Side-chain changes in a minibinder against a chemokine-like target

The target was a C-C motif chemokine 17-like protein from Unidentata, and the sequence used may represent a single domain.

Target sequence: MASLKTTLLMALILAVFYQQIEATCVTCPKECCFDVKKGLPIPRRNLDFYYKTSSECHLKAVVLVNKKGIPICANPQMSWVKKAMTVLPHKMNSS

Starting binder, 88 residues: GYITITISANGRLRARIRIRSKNERLVKRIRIKKGETSATARFRLKKPGTYTVEVRVIDKKGKRRSMPFLARQPPGLPSSYVLKYHNQ

Here is the predicted structure of the unmutated complex.
Amino acid sequence: MASLKTTLLMALILAVFYQQIEATCVTCPKECCFDVKKGLPIPRRNLDFYYKTSSECHLKAVVLVNKKGIPICANPQMSWVKKAMTVLPHKMNSS
Amino acid sequence: GYITITISANGRLRARIRIRSKNERLVKRIRIKKGETSATARFRLKKPGTYTVEVRVIDKKGKRRSMPFLARQPPGLPSSYVLKYHNQ
């Protein structure tokens, strides 16, 4: 019953849990953007994932993280940003 | 309690942070030096509540930007904000 496969699954679950704890903070900083990107759209192939800024921020923005790990503030009302958000992971499970 | 404000950017800049309420006014100036990506200011506030914050920056190109926002200082807990200024 308790196999090597079961032990590996439990270890994987614990490792994921540890990473979640490191990313979680009771008083974590609220992230806001000064401004949003202007100019030409960023090709989707250069983007990795996105997340939204804090609801407390005056400027409602999304952060697009490129393949180099650089965060780019973007206007979620722009068509190219909406399209990117449709296909990119929202820092949640996407198959 | 404390409000901590961090400015994140991809280059050097100077910033003036002004925090106001009806009871307090505080001003601090900080800079992100060459080779750094952030700078932090911490404000000790006498009362909990909502504060008006104005962050005015001058980036490496001399471009000026200002961002007003409302910050909350809850009783018994610090507040922290990260403001992203990345040139586009």
């Amino acid at each position: 019953m308790a196999s090597l496969k079961t032990t590996l699954l439990m270890a994987l679950i614990l490792a994921v849990f540890y990473q979640q704890i490191e990313a979680t903070c009771v008083t974590c900083p609220k992230e806001c953007c000064f401004d949003v990107k202007k100019g030409l759209p960023i090709p989707r192939r250069n983007l990795d994932f996105y997340y939204k800024t804090s609801s407390e921020c005056h400027l409602k923005a999304v952060v697009l993280v490129n393949k180099k790990g650089i965060p780019i503030c973007a206007n979620p009302q722009m068509s190219w940003v909406k399209k990117a958000m449709t296909v990119l992971p929202h820092k949640m499970n996407s198959s | 309690g404390y409000i901590t404000i961090t400015i994140s950017a991809n280059g050097r800049l100077r910033a003036r942070i002004r925090i106001r309420s009806k009871n307090e006014r505080l001003v601090k100036r900080i800079r992100i030096k060459k080779g750094e990506t952030s700078a932090t200011a911490r404000f000790r506030l006498k009362k909990p509540g909502t504060y008006t914050v104005e962050v005015r920056v001058i980036d490496k190109k001399g471009k000026r930007r200002s961002m007003p926002f409302l910050a909350r200082q809850p009783p018994g807990l610090p507040s922290s904000y990260v403001l992203k200024y990345h040139n586009q």

The site centered on the target's strand from K30 to C33, flanked by P29, F34 and D35, with E56, P71 and C73 nearby. Binder residues 80 to 85 ran alongside this stretch, pairing with it through backbone hydrogen bonds, while neighboring binder strands contacted target F34 and D35.

All structures and binding effects here were computed, and none was measured experimentally. Each step made substitutions in the binder and was compared with the baseline, the best design up to that point.

The first step, L83T+Y85F, reduced predicted binding. Binder L83 had packed against target C32 and F34, and Y85 against F34. The variant could not be placed reliably on the target. Shrinking the leucine may have weakened hydrophobic packing, but the loss of the tyrosine hydroxyl could also have mattered.

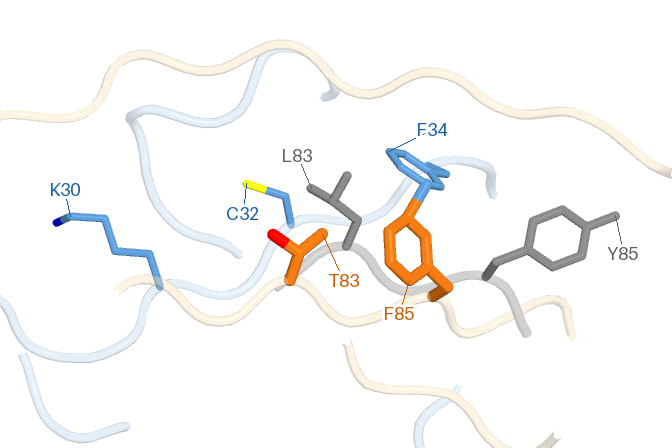
L83T+Y85F near target K30, C32 and F34, with old side chains gray, new ones orange and target residues blue. The close-ups each come from a single predicted structure, whose polar contacts are dashed; the text goes by what most predictions agree on, which may be fewer bonds.

I7Y+K84N was disfavored by the calculation. Binder I7 had only grazed target F34, whereas K84 had formed a salt bridge with target E31 and packed on C73. Asparagine is shorter and uncharged, a plausible cost, though the variant's position was too uncertain to interpret.

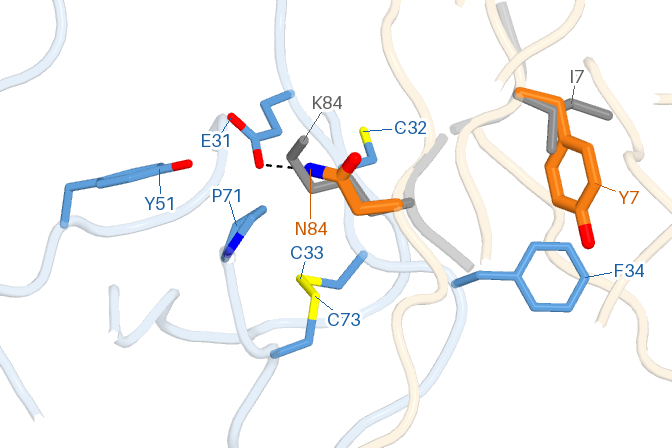
I7Y+K84N with target E31, F34, P71 and C73.

M67F+Y81F was expected to hurt binding. It replaced a flexible methionine against target F34 with a rigid ring, and removed the hydroxyl with which binder Y81 had hydrogen-bonded to target E56. No dependable complex emerged, and either change could have been responsible.

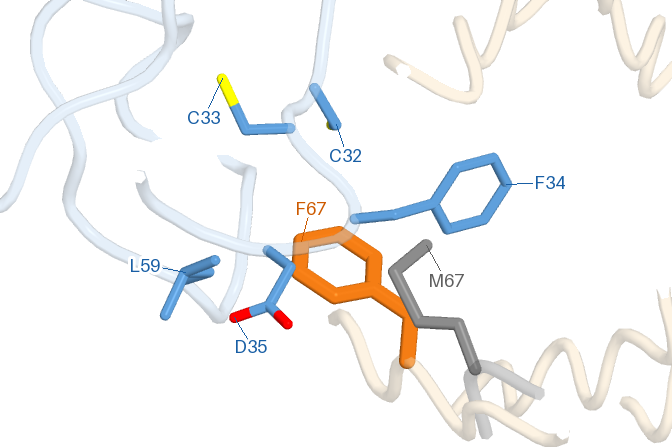
M67F beside target C32, C33, F34 and D35.

With V82I+K84H, predicted binding improved greatly. Binder I82 kept valine's contact with target P29 and also reached E31. H84 traded lysine's salt bridge for a hydrogen bond to target E31, and packed on C33 and P71 as well as C73. Binder M67 also gained contact with target C33. Fuller packing around an intact backbone pairing probably explained the gain, although neither substitution was tested alone. This variant became the baseline.

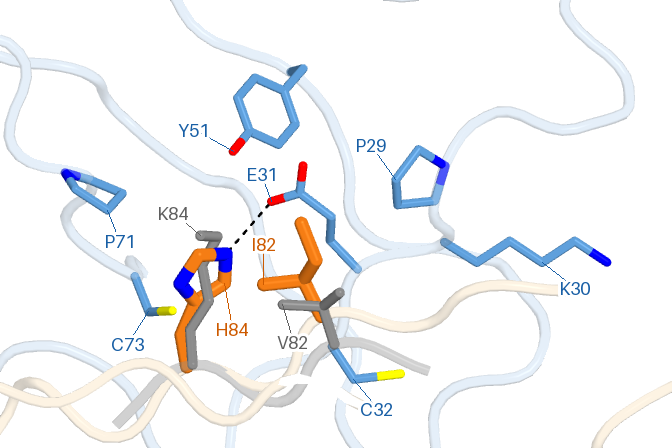
V82I+K84H among target P29, E31, P71 and C73.

S80A left predicted binding essentially unchanged. Like serine, alanine packed on target P29 and made a backbone hydrogen bond with K30, so the hydroxyl appeared dispensable. The baseline was kept.

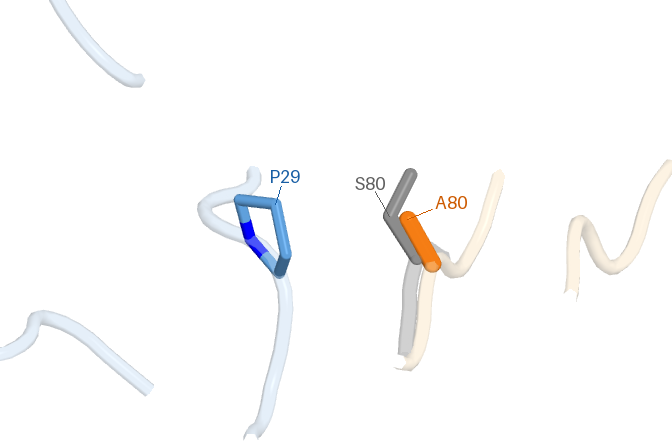
S80A next to target P29.

The calculation strongly disfavored I82G. Glycine preserved the backbone bonds to target K30 and C32 but lost the packing on P29 and E31, and a new contact between binder H86 and target C73 did not compensate. Strand pairing alone was apparently insufficient. Glycine also makes a strand more flexible, which may have added to the cost.

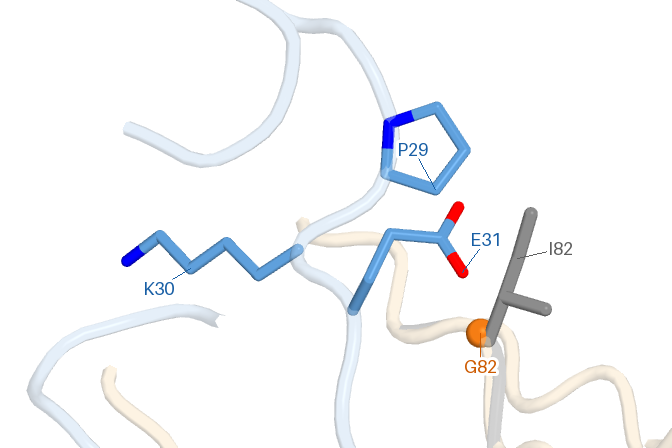
I82G with target P29, K30 and E31.

R65E+F69N+L77F sharply reduced predicted binding. Binder R65 had lain against target F34 and formed a salt bridge with D35, while F69 and L77 had been marginal to the interface. Glutamate facing aspartate suggested repulsion, but no trustworthy arrangement was found to confirm it.

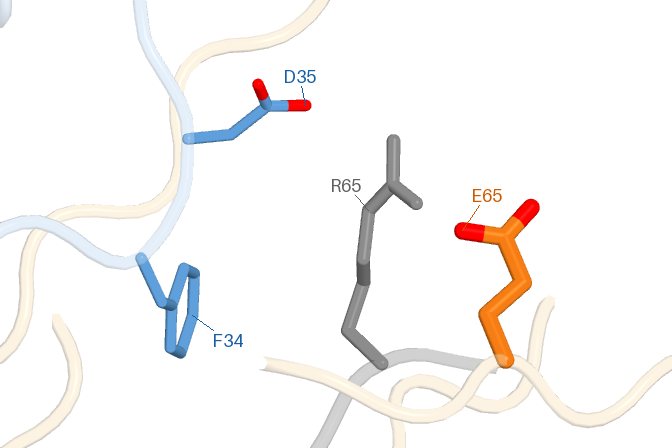
R65E near target F34 and D35.

For I82R+L83W, predicted binding fell. Binder R82 still touched target E31 but no longer P29, and formed no salt bridge. W83 added target C33 to leucine's contacts, yet binder M67 lost C32 and C33, and H84 lost C33. The bulky tryptophan may have displaced its neighbors.

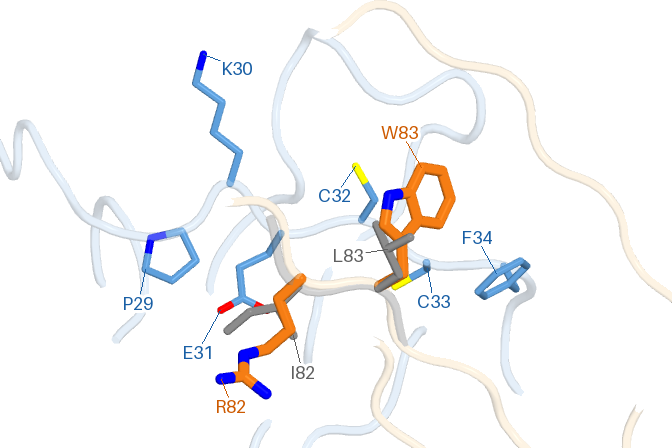
I82R+L83W along target P29 through F34.

S66A+M67R+Y85W was expected to hurt considerably. Binder R67 kept contact with target F34 and hydrogen-bonded to its backbone, but gave up methionine's packing on C32 and C33. The salt bridge from binder R65 to target D35 also disappeared. W85 stayed against target F34, and A66 lost only a glancing contact. A charged group seemed poorly suited to this nonpolar patch, though its effect was not isolated.

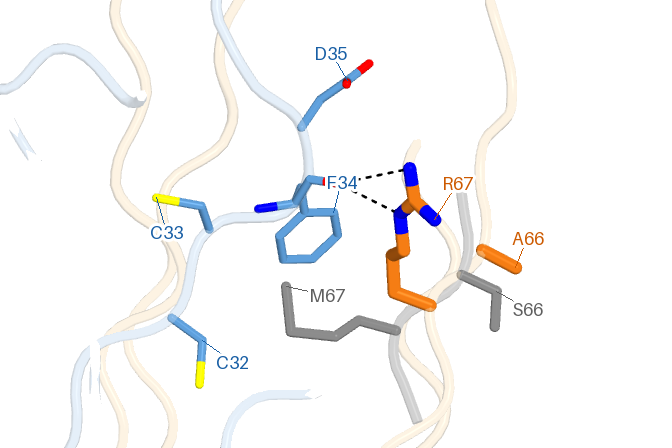
S66A and M67R near target C32, C33, F34 and D35.

R72L made no appreciable difference to predicted binding. Binder R72 had formed a salt bridge with target E56, and leucine made no lasting contact. That ion pair apparently contributed little, and the baseline retained arginine.

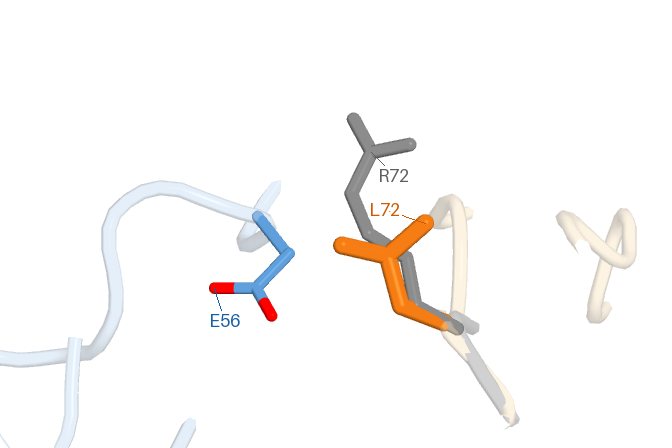
R72L near target E56.

V57L+H84F reduced predicted binding. Binder L57 touched target F34 as valine had. F84 kept histidine's packing but could not hydrogen-bond to target E31. In addition, binder I82 lost contact with target E31, and binder K63 approached the like-charged target K38. Any of these could have contributed.

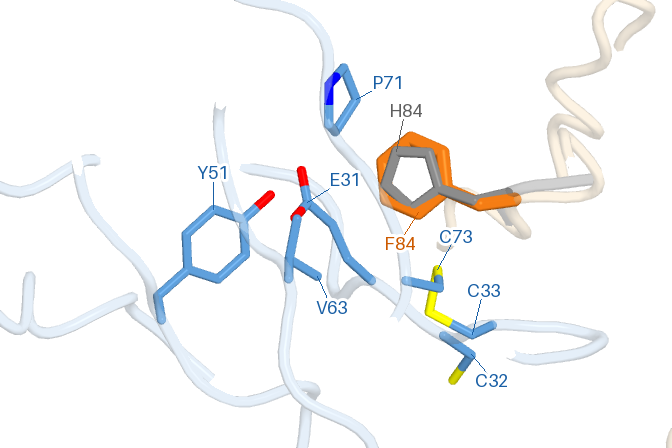
H84F among target E31, C33, P71 and C73.

V55S+Y81F+H84F was disfavored. Binder S55 still touched target F34, but with a smaller, polar side chain. The phenylalanines kept their packing while losing the hydrogen bonds to target E56 and E31, respectively. Together with the previous step, this suggested a preference for histidine at 84 without proving it.

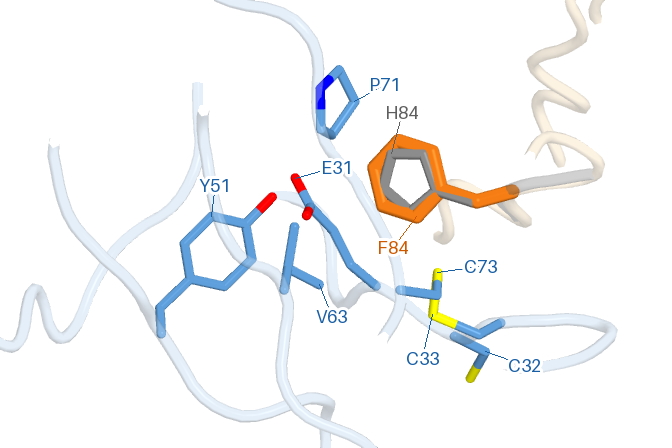
H84F with target E31, C33, Y51, P71 and C73.

Predicted binding dropped steeply with L77S+Y81G, and the binder's placement became uncertain. Binder L77 had merely brushed target V26, whereas Y81 had packed on target K30 and bonded to E56. Removing that ring from the pairing strand was the likelier cause.

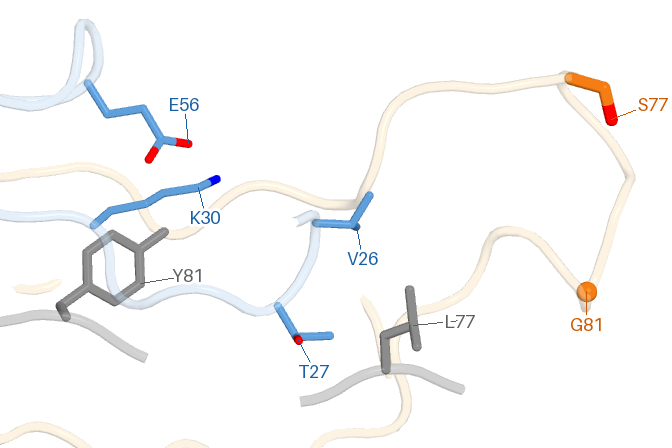
L77S+Y81G, laid onto the earlier design's pose, near target V26, K30 and E56.

Y85E was expected to hurt. Glutamate still contacted target F34, but a carboxylate is presumably a poorer partner for a phenyl ring than tyrosine's broad aromatic surface.

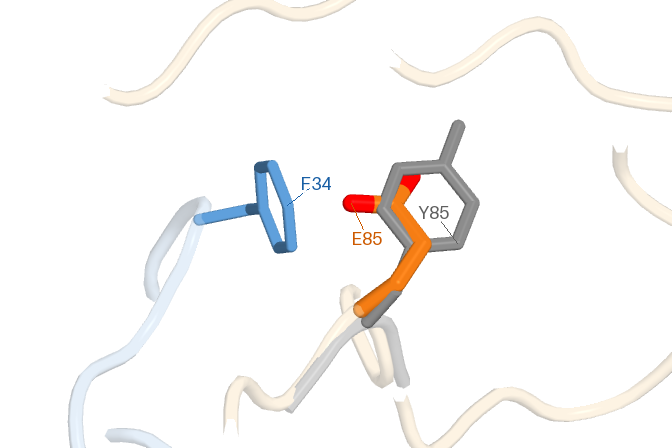
Y85E against target F34.

Under I7Q+S80E, predicted binding stayed about the same. Binder Q7 lost a faint contact with target F34, and E80 kept serine's contacts with target P29 and K30. Binder H86 gained packing on target I72 and C73 and a hydrogen bond to the C73 backbone, without a net benefit. The baseline stood.

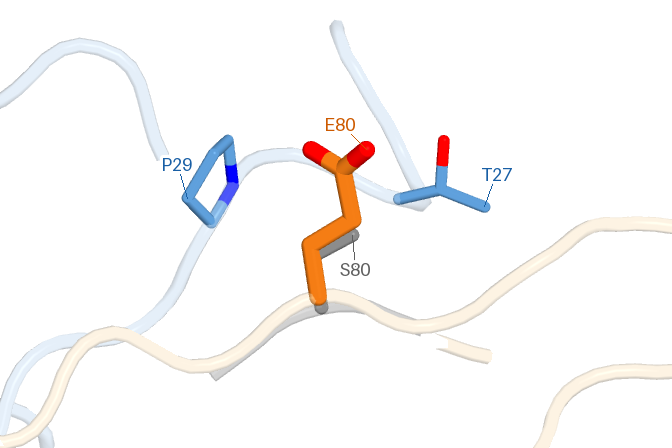
S80E near target T27 and P29.

The calculation favored Y81W. Tryptophan gave up tyrosine's hydrogen bond to target E56 but packed against that residue, kept K30 and reached C32. The larger ring seemed to more than repay the lost bond. Because the substitution was made alone, the gain could be assigned to it, and it entered the baseline.

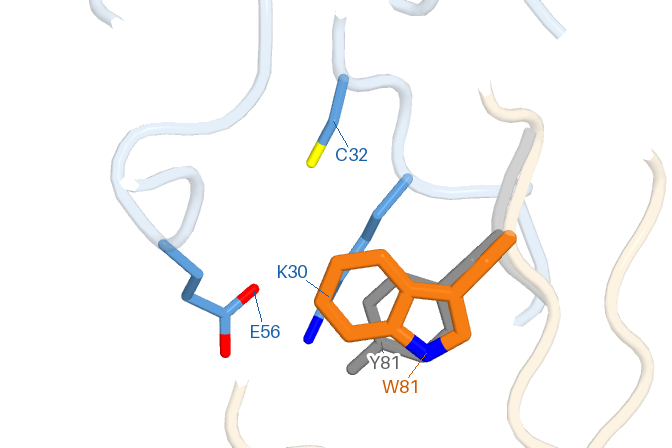
Y81W among target K30, C32 and E56.

F69Y reduced predicted binding. Neither ring made steady contact with the target, so the interface contacts offered no explanation.

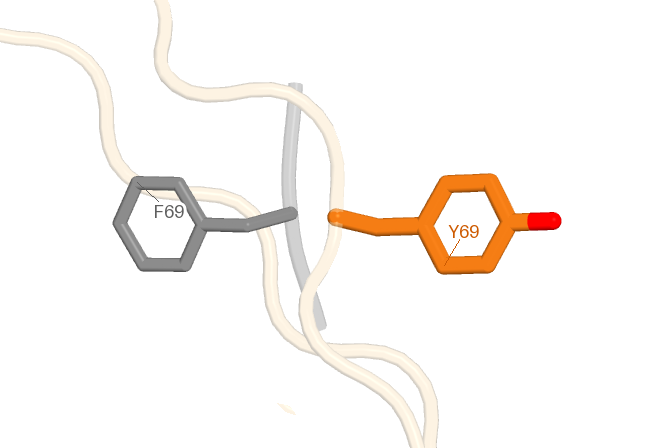
F69Y, with no target residue close enough to be drawn.

R65K+P68T+L70I improved predicted binding. Binder K65 kept the salt bridge to target D35 and the contact with F34, added packing on D35, and no longer sat close to the positive target K38. T68 lost proline's slight contact with target H58, and I70 just reached target E56. Less repulsion could have helped, as could the strand-forming tendencies of threonine and isoleucine, but these were not separated. All three were carried forward.

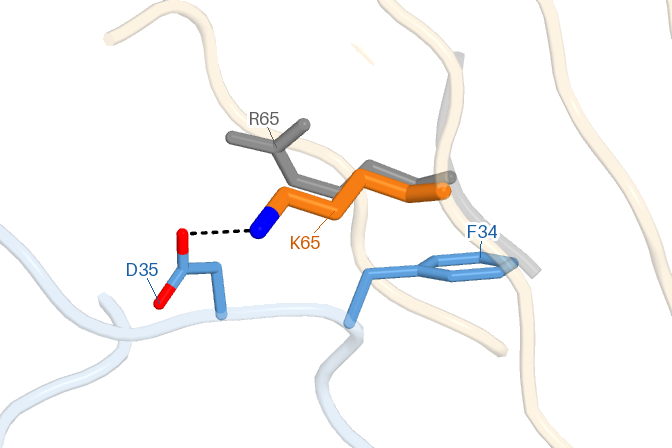
R65K beside target F34 and D35.

The best design overall thus combined R65K, P68T, L70I, Y81W, V82I and K84H. Its predicted binding was greatly improved over the start, and its interface was modelled with confidence.

Final binder: GYITITISANGRLRARIRIRSKNERLVKRIRIKKGETSATARFRLKKPGTYTVEVRVIDKKGKRKSMTFIARQPPGLPSSWILHYHNQ

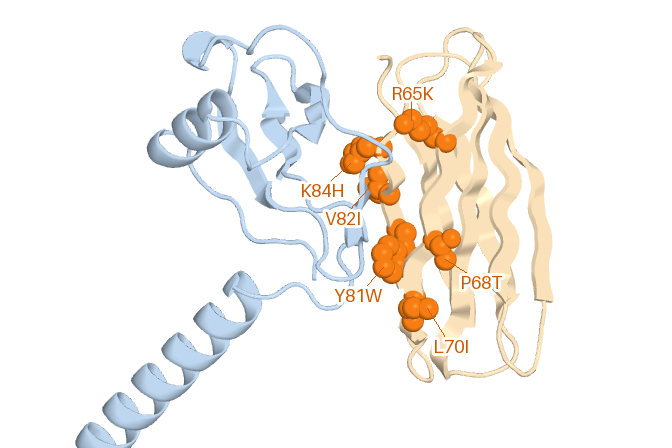
The final complex, with the target pale blue, the binder pale orange and side chains that differ from the start as orange spheres.

For this target, the predictions favored a binder strand whose positions 80, 82 and 84 paired with the backbone of target K30, C32 and F34, backed by close side-chain packing. They favored a large aromatic at 81, with tryptophan the best tried, and a branched hydrophobic residue at 82 against target P29 and E31. At 84 the best design used histidine, which could both pack and hydrogen-bond to target E31. Binder V55, V57, M67, L83 and Y85 supplied a largely nonpolar surface around target F34, and a positive residue at 65, lysine in the best design, met target D35. Position 80 was tolerant, and the salt bridge from 72 appeared optional.

The clearest things to avoid, by these predictions, were glycine at 82, glutamate at 85 and, for unexplained reasons, tyrosine at 69. Combined substitutions cast less certain doubt on glycine at 81, glutamate at 65, arginine or phenylalanine at 67, arginine at 82, threonine or tryptophan at 83, and asparagine or phenylalanine at 84.